Scientist: A lone glycine sits among the alanines of one target helix, leaving a stretch of surface with hardly any side chain. The target is a bacterial DUF1398 domain-containing protein, and the binder is an 89-residue minibinder.

Target: MNAEQTAAIRACVAGSLAGTLQFPQIVQQLISIGVERYHADYSRQETTYYLTSGESLVVEVPHEAQPTAMEFSASAVEQAVRQSQRGEHSYRDFVRKTQAAGCVGYFVQLTGRRVIYFGRCGESHVELFPSASN

Starting binder: GKIKIIGIIKLYSKETEDGIIDPRYALAYDDEDPEDEYDLVFFLQKTKDGKYKVKLIKVKDLEVEFLGEIIVEKKEDLKKEIEKFLNNQ

Colleague: That is the target's Gly15, near Ala11, Ala14 and Ala18, with Thr20 and Leu21 in the following loop. The binder lays its strands across this patch. Every structure and binding verdict here is a prediction from a modeled interface, not a measurement.

Scientist: The starting design is our incumbent. What about F43Q? Binder Phe43, on strand 3, rests against target Thr20.

Colleague: It ranks far worse, and no reliable pose emerges. A flexible, polar glutamine probably cannot replace the ring's broad cover over the threonine.

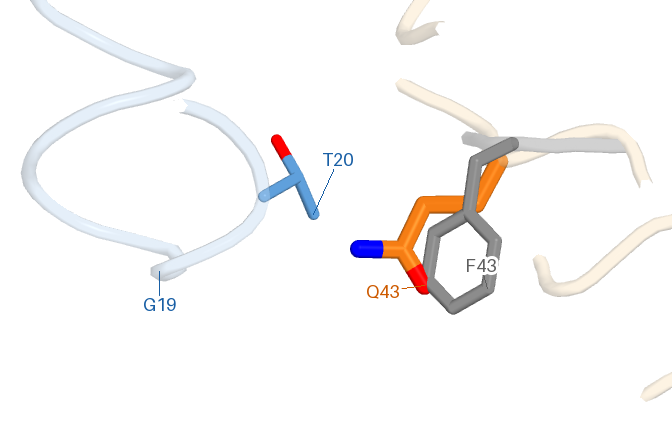
F43Q laid onto the earlier pose near Gly19 and Thr20, with the old side chain gray, the new one orange and target residues blue. Here and below, any dashes link polar atoms that lie close in one sampled model; the description keeps to bonds found in a majority of the models.

Scientist: Next is Y12F. Binder Tyr12, in a loop, lies against target Gln28 and Gln29, with backbone hydrogen bonds to Gln25 and Gln29.

Colleague: The calculation finds it harmless but no better, so the incumbent stays. Phe12 keeps the packing and the Gln25 bond, loses the Gln29 bond and reaches Ser32. The hydroxyl appears dispensable.

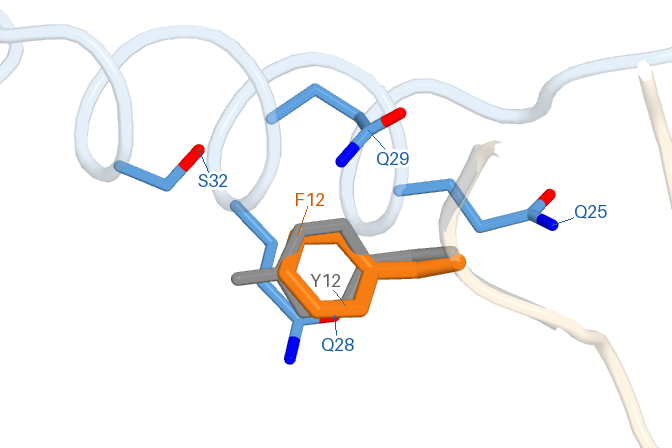
Y12F beside target Gln25, Gln28, Gln29 and Ser32.

Scientist: And Y25R? Binder Tyr25, on strand 2, covers target Ala11 and Ala14.

Colleague: That is strongly disfavored by the calculation, with no dependable placement of the binder. Alanine methyl groups suit a flat ring and offer a charge nothing, and target Arg10 nearby may repel it.

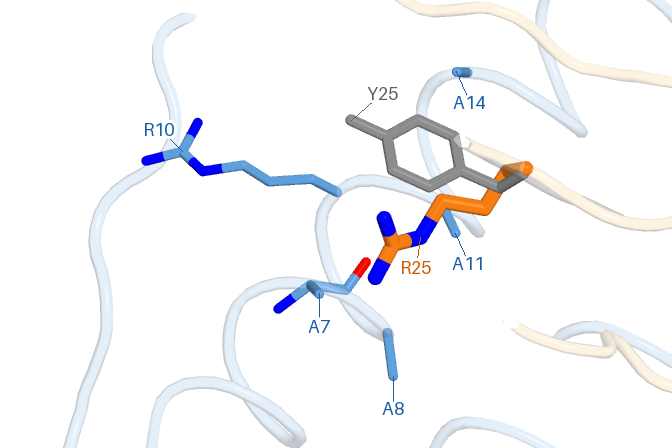
Y25R laid onto the earlier pose near target Arg10, Ala11 and Ala14.

Scientist: Binder Leu62 sits in a loop against target Pro62 and His63. How does L62N fare?

Colleague: Far worse in the ranking, and the pose becomes uncertain. Asparagine has a similar shape, but its amide is presumably a poor substitute for hydrocarbon against those rings.

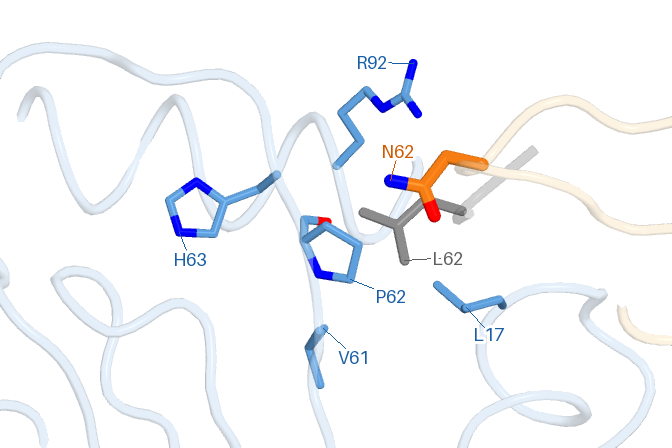
L62N laid onto the earlier pose near target Pro62, His63 and Arg92.

Scientist: K14E reverses a charge in a binder loop, where Lys14 only grazes target Gln22 and Gln25.

Colleague: It is predicted to be harmful. Glu14 grazes the same residues, while binder Asp39 gains a salt bridge to target Arg10 and binder Leu62 reaches Val61. Those contacts don't explain the decline.

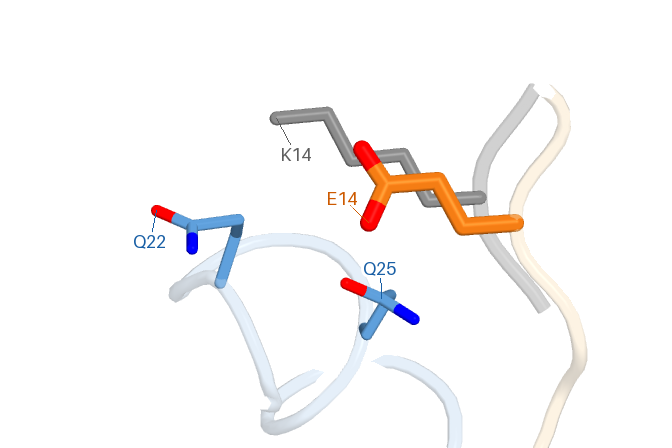
K14E near target Gln22 and Gln25.

Scientist: I57V trims one carbon from binder Ile57, which meets target Ala18 from strand 4.

Colleague: The mutation is predicted to destabilize the complex greatly, leaving no trustworthy pose. Alanine reaches out so little that the binder may have to supply all the length.

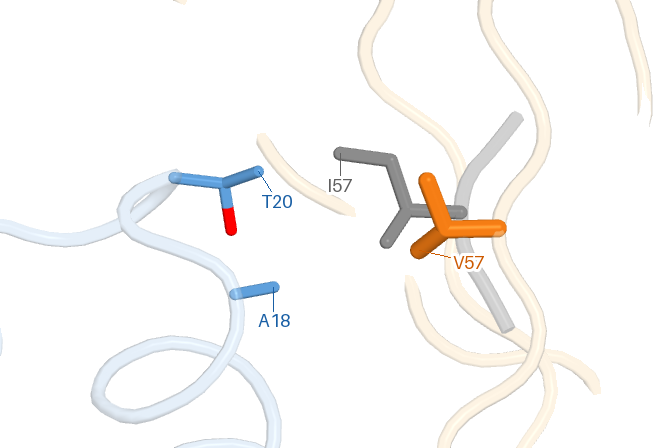
I57V laid onto the earlier pose near target Ala18 and Thr20.

Scientist: What of V41T? Binder Val41, on strand 3, touches target Ala14, Gly15, Ala18 and Thr20.

Colleague: The calculation heavily disfavors it and cannot place the binder with confidence. Threonine swaps a methyl for a hydroxyl, which likely gives up water without adequate compensation on this largely nonpolar patch.

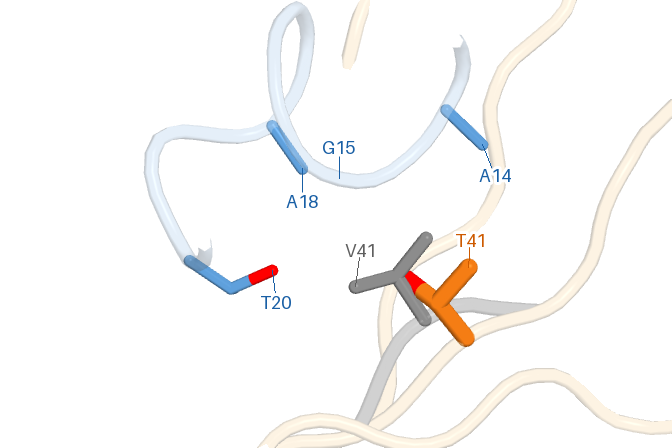
V41T laid onto the earlier pose near target Ala14, Gly15, Ala18 and Thr20.

Scientist: On the same strand, binder Asp39 leans on target Ala14. What does D39L do?

Colleague: It ranks much worse, with no convincing pose. Leucine might seem a natural partner for alanine, but the carboxylate may matter for its proximity to target Arg10, or the bulkier side chain may not fit.

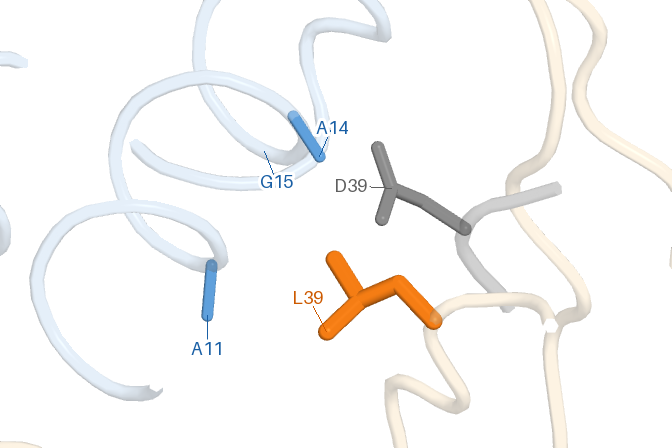
D39L near target Ala11, Ala14 and Gly15.

Scientist: Y25Q puts a neutral amide where the binder's ring covers target Ala11 and Ala14.

Colleague: It is predicted to be very harmful, and the pose is unreliable. Since glutamine fares like arginine, charge alone cannot be the explanation. Loss of the ring is the likelier common cause.

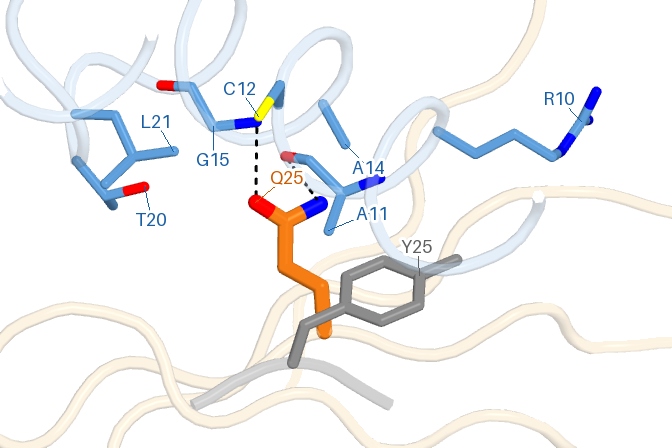
Y25Q near target Arg10, Ala11, Ala14 and Gly15.

Scientist: Then Y12D, replacing the binder ring that lies along target Gln28 and Gln29?

Colleague: That ranks worse, and the binder's position is in doubt. Phenylalanine is tolerated here, so the glutamines seem to want a broad face to lie against, which a short, charged aspartate lacks.

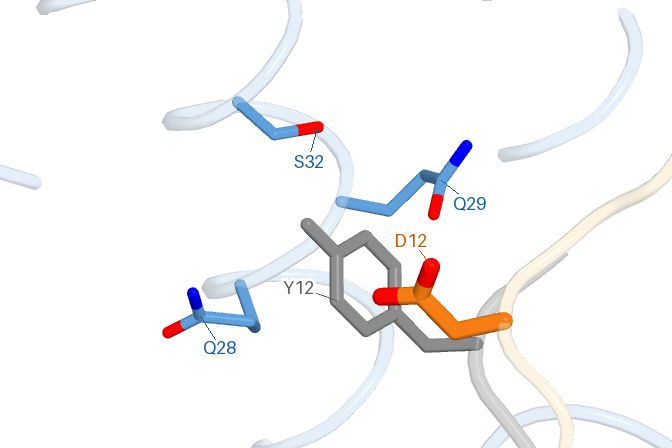
Y12D near target Gln28, Gln29 and Ser32.

Scientist: Binder Glu63, on strand 5, just brushes target Arg92. What happens with E63K?

Colleague: The ranking is essentially unchanged, and the mutation isn't kept. Lys63 has no lasting target contact, while binder Leu62 picks up Val61. Apparently the glutamate contributes little despite the opposite charge nearby.

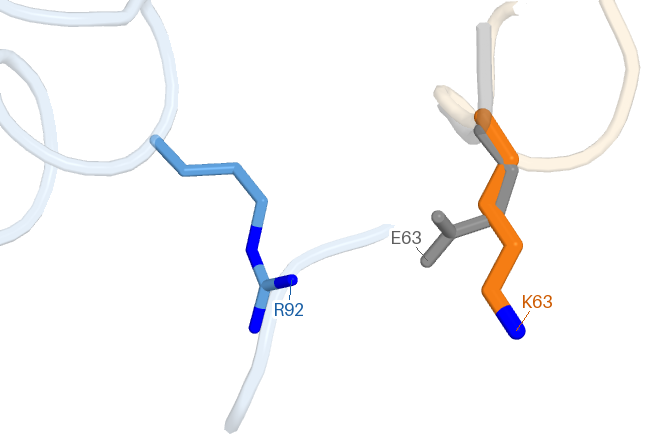
E63K near target Arg92.

Scientist: And K10Y? Binder Lys10, in a loop, makes only glancing contact with target Gln29.

Colleague: It is sharply disfavored by the calculation, with no credible pose. So faint a contact doesn't account for that. An effect on the binder's own loop is one possibility.

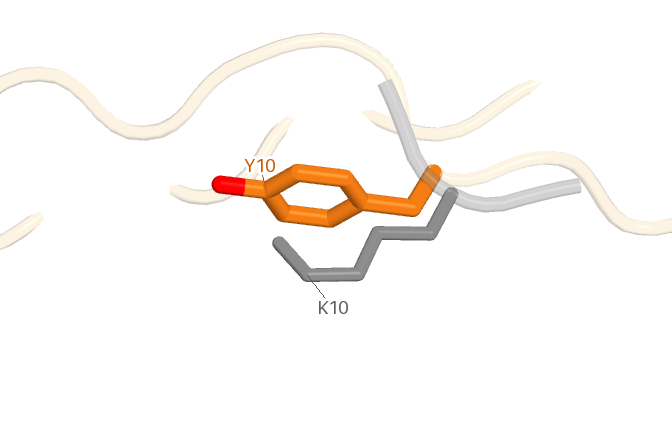
K10Y, with no target residue close enough to be drawn.

Scientist: This round is V41M, at the binder valine facing target Ala14, Gly15, Ala18 and Thr20.

Colleague: It is predicted to stabilize the complex and becomes the incumbent. Met41 keeps Ala14 and Gly15, trading Ala18 and Thr20 for Leu21. Binder Tyr25 moves from Ala14 toward Ala7 and hydrogen-bonds to Arg10, which also forms a salt bridge with binder Asp39. A long, flexible nonpolar chain probably fills the space over the glycine better, though the neighboring adjustments may contribute.

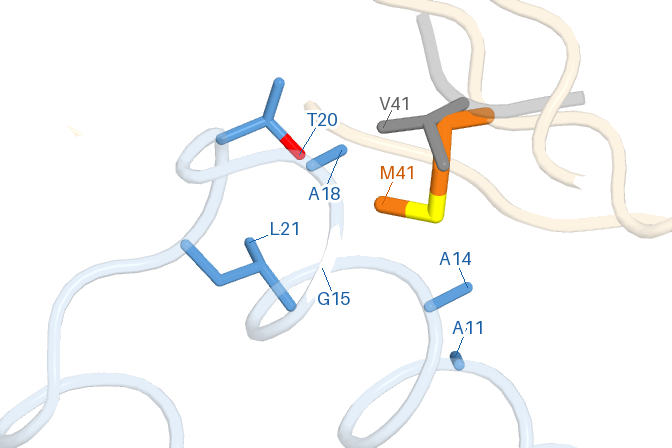
V41M among target Ala14, Gly15, Ala18, Thr20 and Leu21.

Scientist: With Met41 in place, what about Y12F? Binder Tyr12 now lies on target Gln28, Gln29 and Ser32, with backbone bonds to Gln25 and Gln29.

Colleague: This time it is favored by the calculation, and the incumbent now carries both mutations. Phe12 keeps the packing but loses those backbone bonds, and binder Pro23 leaves target Leu21. The contacts don't explain the gain, but the earlier neutral result suggests that a mutation's value depends on its background.

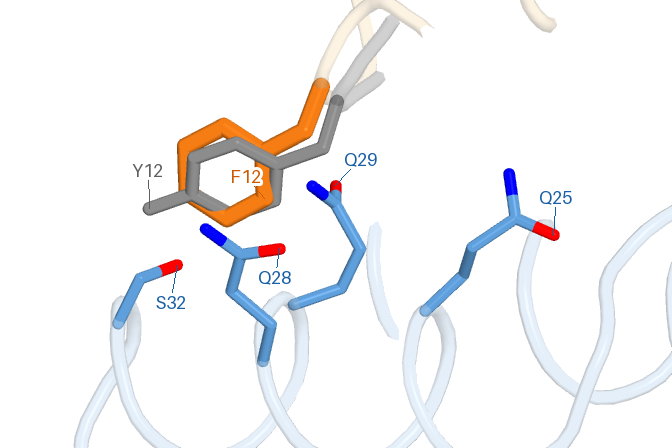
Y12F in the Met41 design, beside target Gln25, Gln28, Gln29 and Ser32.

Scientist: Binder Leu62 now touches target Pro62, His63 and Arg92. How does L62F compare?

Colleague: It ranks worse, so leucine stays. Phe62 keeps those partners, adds Leu17, Val61 and Tyr91, and makes a backbone hydrogen bond to Arg92, while binder Pro23 regains Leu21. Touching more need not mean fitting better, and the rigid ring may sit awkwardly.

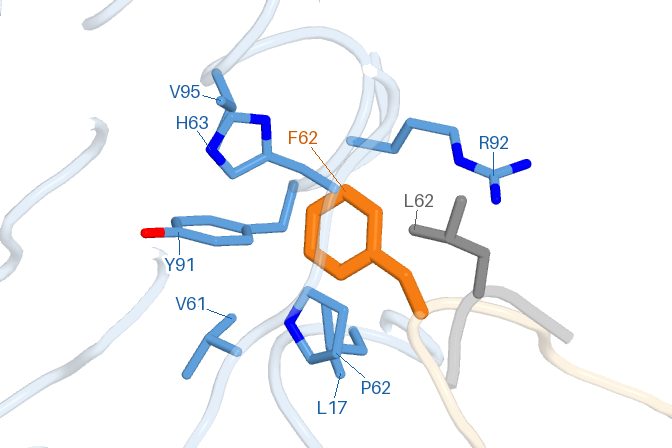
L62F among target Leu17, Val61, Pro62, His63, Tyr91 and Arg92.

Scientist: And L62T, for that same leucine against target Pro62, His63 and Arg92?

Colleague: It is predicted to destabilize the complex severely. Thr62 holds no steady contact with the target, and the binder shifts. Taken with asparagine and phenylalanine, this suggests the spot wants a medium-sized nonpolar side chain.

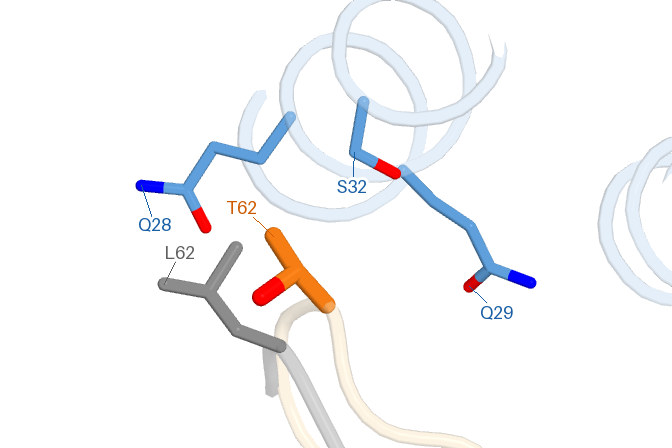
L62T, with the old binder laid onto the new pose and target Gln28, Gln29 and Ser32 drawn.

Scientist: What does Y25R do in this incumbent, where binder Tyr25 lies on target Ala7, Arg10 and Ala11?

Colleague: Again it ranks far worse and yields no secure pose. The two retained mutations evidently don't make up for losing the ring.

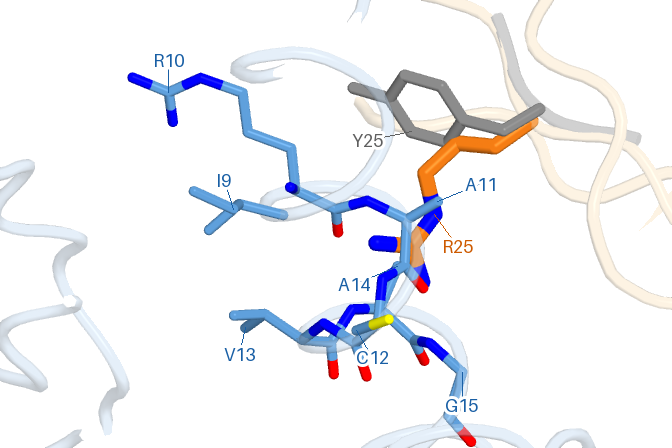
Y25R laid onto the earlier pose near target Arg10, Ala11 and Ala14.

Scientist: Now V64P. Binder Val64, on strand 5, touches target Ala18.

Colleague: The calculation disfavors it. Pro64 still meets Ala18, binder Leu62 gains Leu17 and Val61, and binder Pro23 regains Leu21. The cost may lie within the binder, since proline lacks a backbone NH and tends to distort strands.

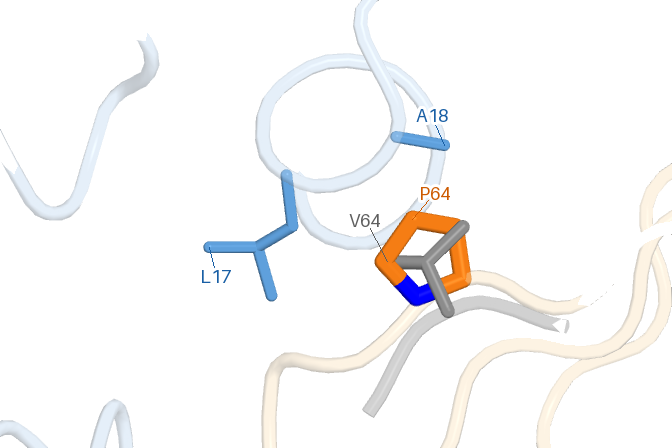
V64P near target Leu17 and Ala18.

Scientist: What about M41T, where binder Met41 spans target Ala14 and Leu21?

Colleague: It is predicted to be very harmful. Thr41 hydrogen-bonds to Thr20 but gives up the methionine's packing. Binder Phe12 gains backbone bonds to Gln25 and Gln29, Pro23 regains Leu21, and Tyr25 loses Ala7. As with V41T, polarity seems a poor exchange for nonpolar cover here.

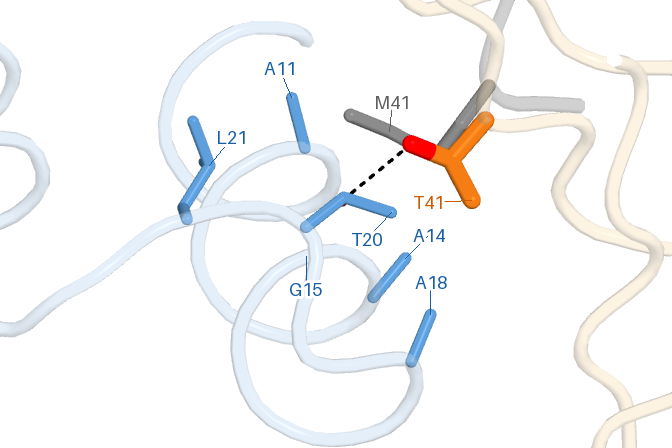
M41T among target Ala14, Gly15, Thr20 and Leu21.

Scientist: Which design comes out best overall?

Colleague: The one carrying V41M and Y12F. It ranks far better than the start, with a confidently predicted interface.

Final binder: GKIKIIGIIKLFSKETEDGIIDPRYALAYDDEDPEDEYDLMFFLQKTKDGKYKVKLIKVKDLEVEFLGEIIVEKKEDLKKEIEKFLNNQ

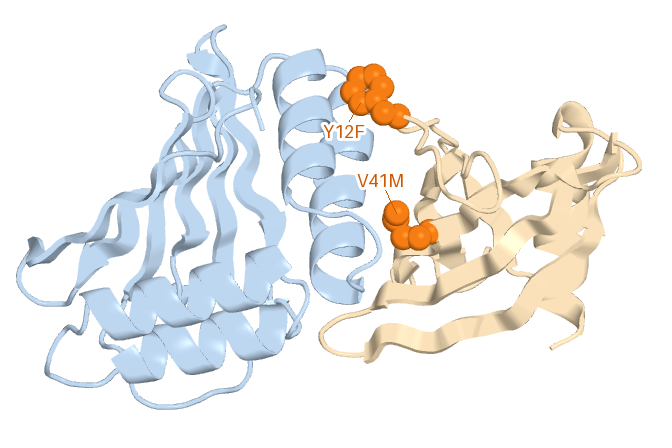
The final complex, with the target pale blue, the binder pale orange and the side chains changed by Y12F and V41M as orange spheres.

Scientist: So what does this target want from a binder?

Colleague: The predictions favor nonpolar cover over its alanine-rich helix and the adjoining loop. That means methionine at binder position 41 against Ala14 and Leu21, tyrosine at 25 over Ala7, Arg10 and Ala11, and phenylalanine at 43 on Thr20. On the flanks, they favor a ring at 12, preferably phenylalanine alongside Met41, against Gln28, Gln29 and Ser32, and leucine at 62 against Pro62, His63 and Arg92. Binder Ile9, Leu11 and Val59 add nonpolar contacts, though their importance is untested.

They also favor keeping binder Asp39, Ile57, Val64, Lys10 and Lys14, each on the evidence of one substitution, while position 63 tolerates a charge reversal. Avoid polar or charged replacements for the rings and for positions 41 and 62, a shorter chain at 57, a ring at 62 and proline at 64. In these models, an extra contact or hydrogen bond is no guarantee of a better fit.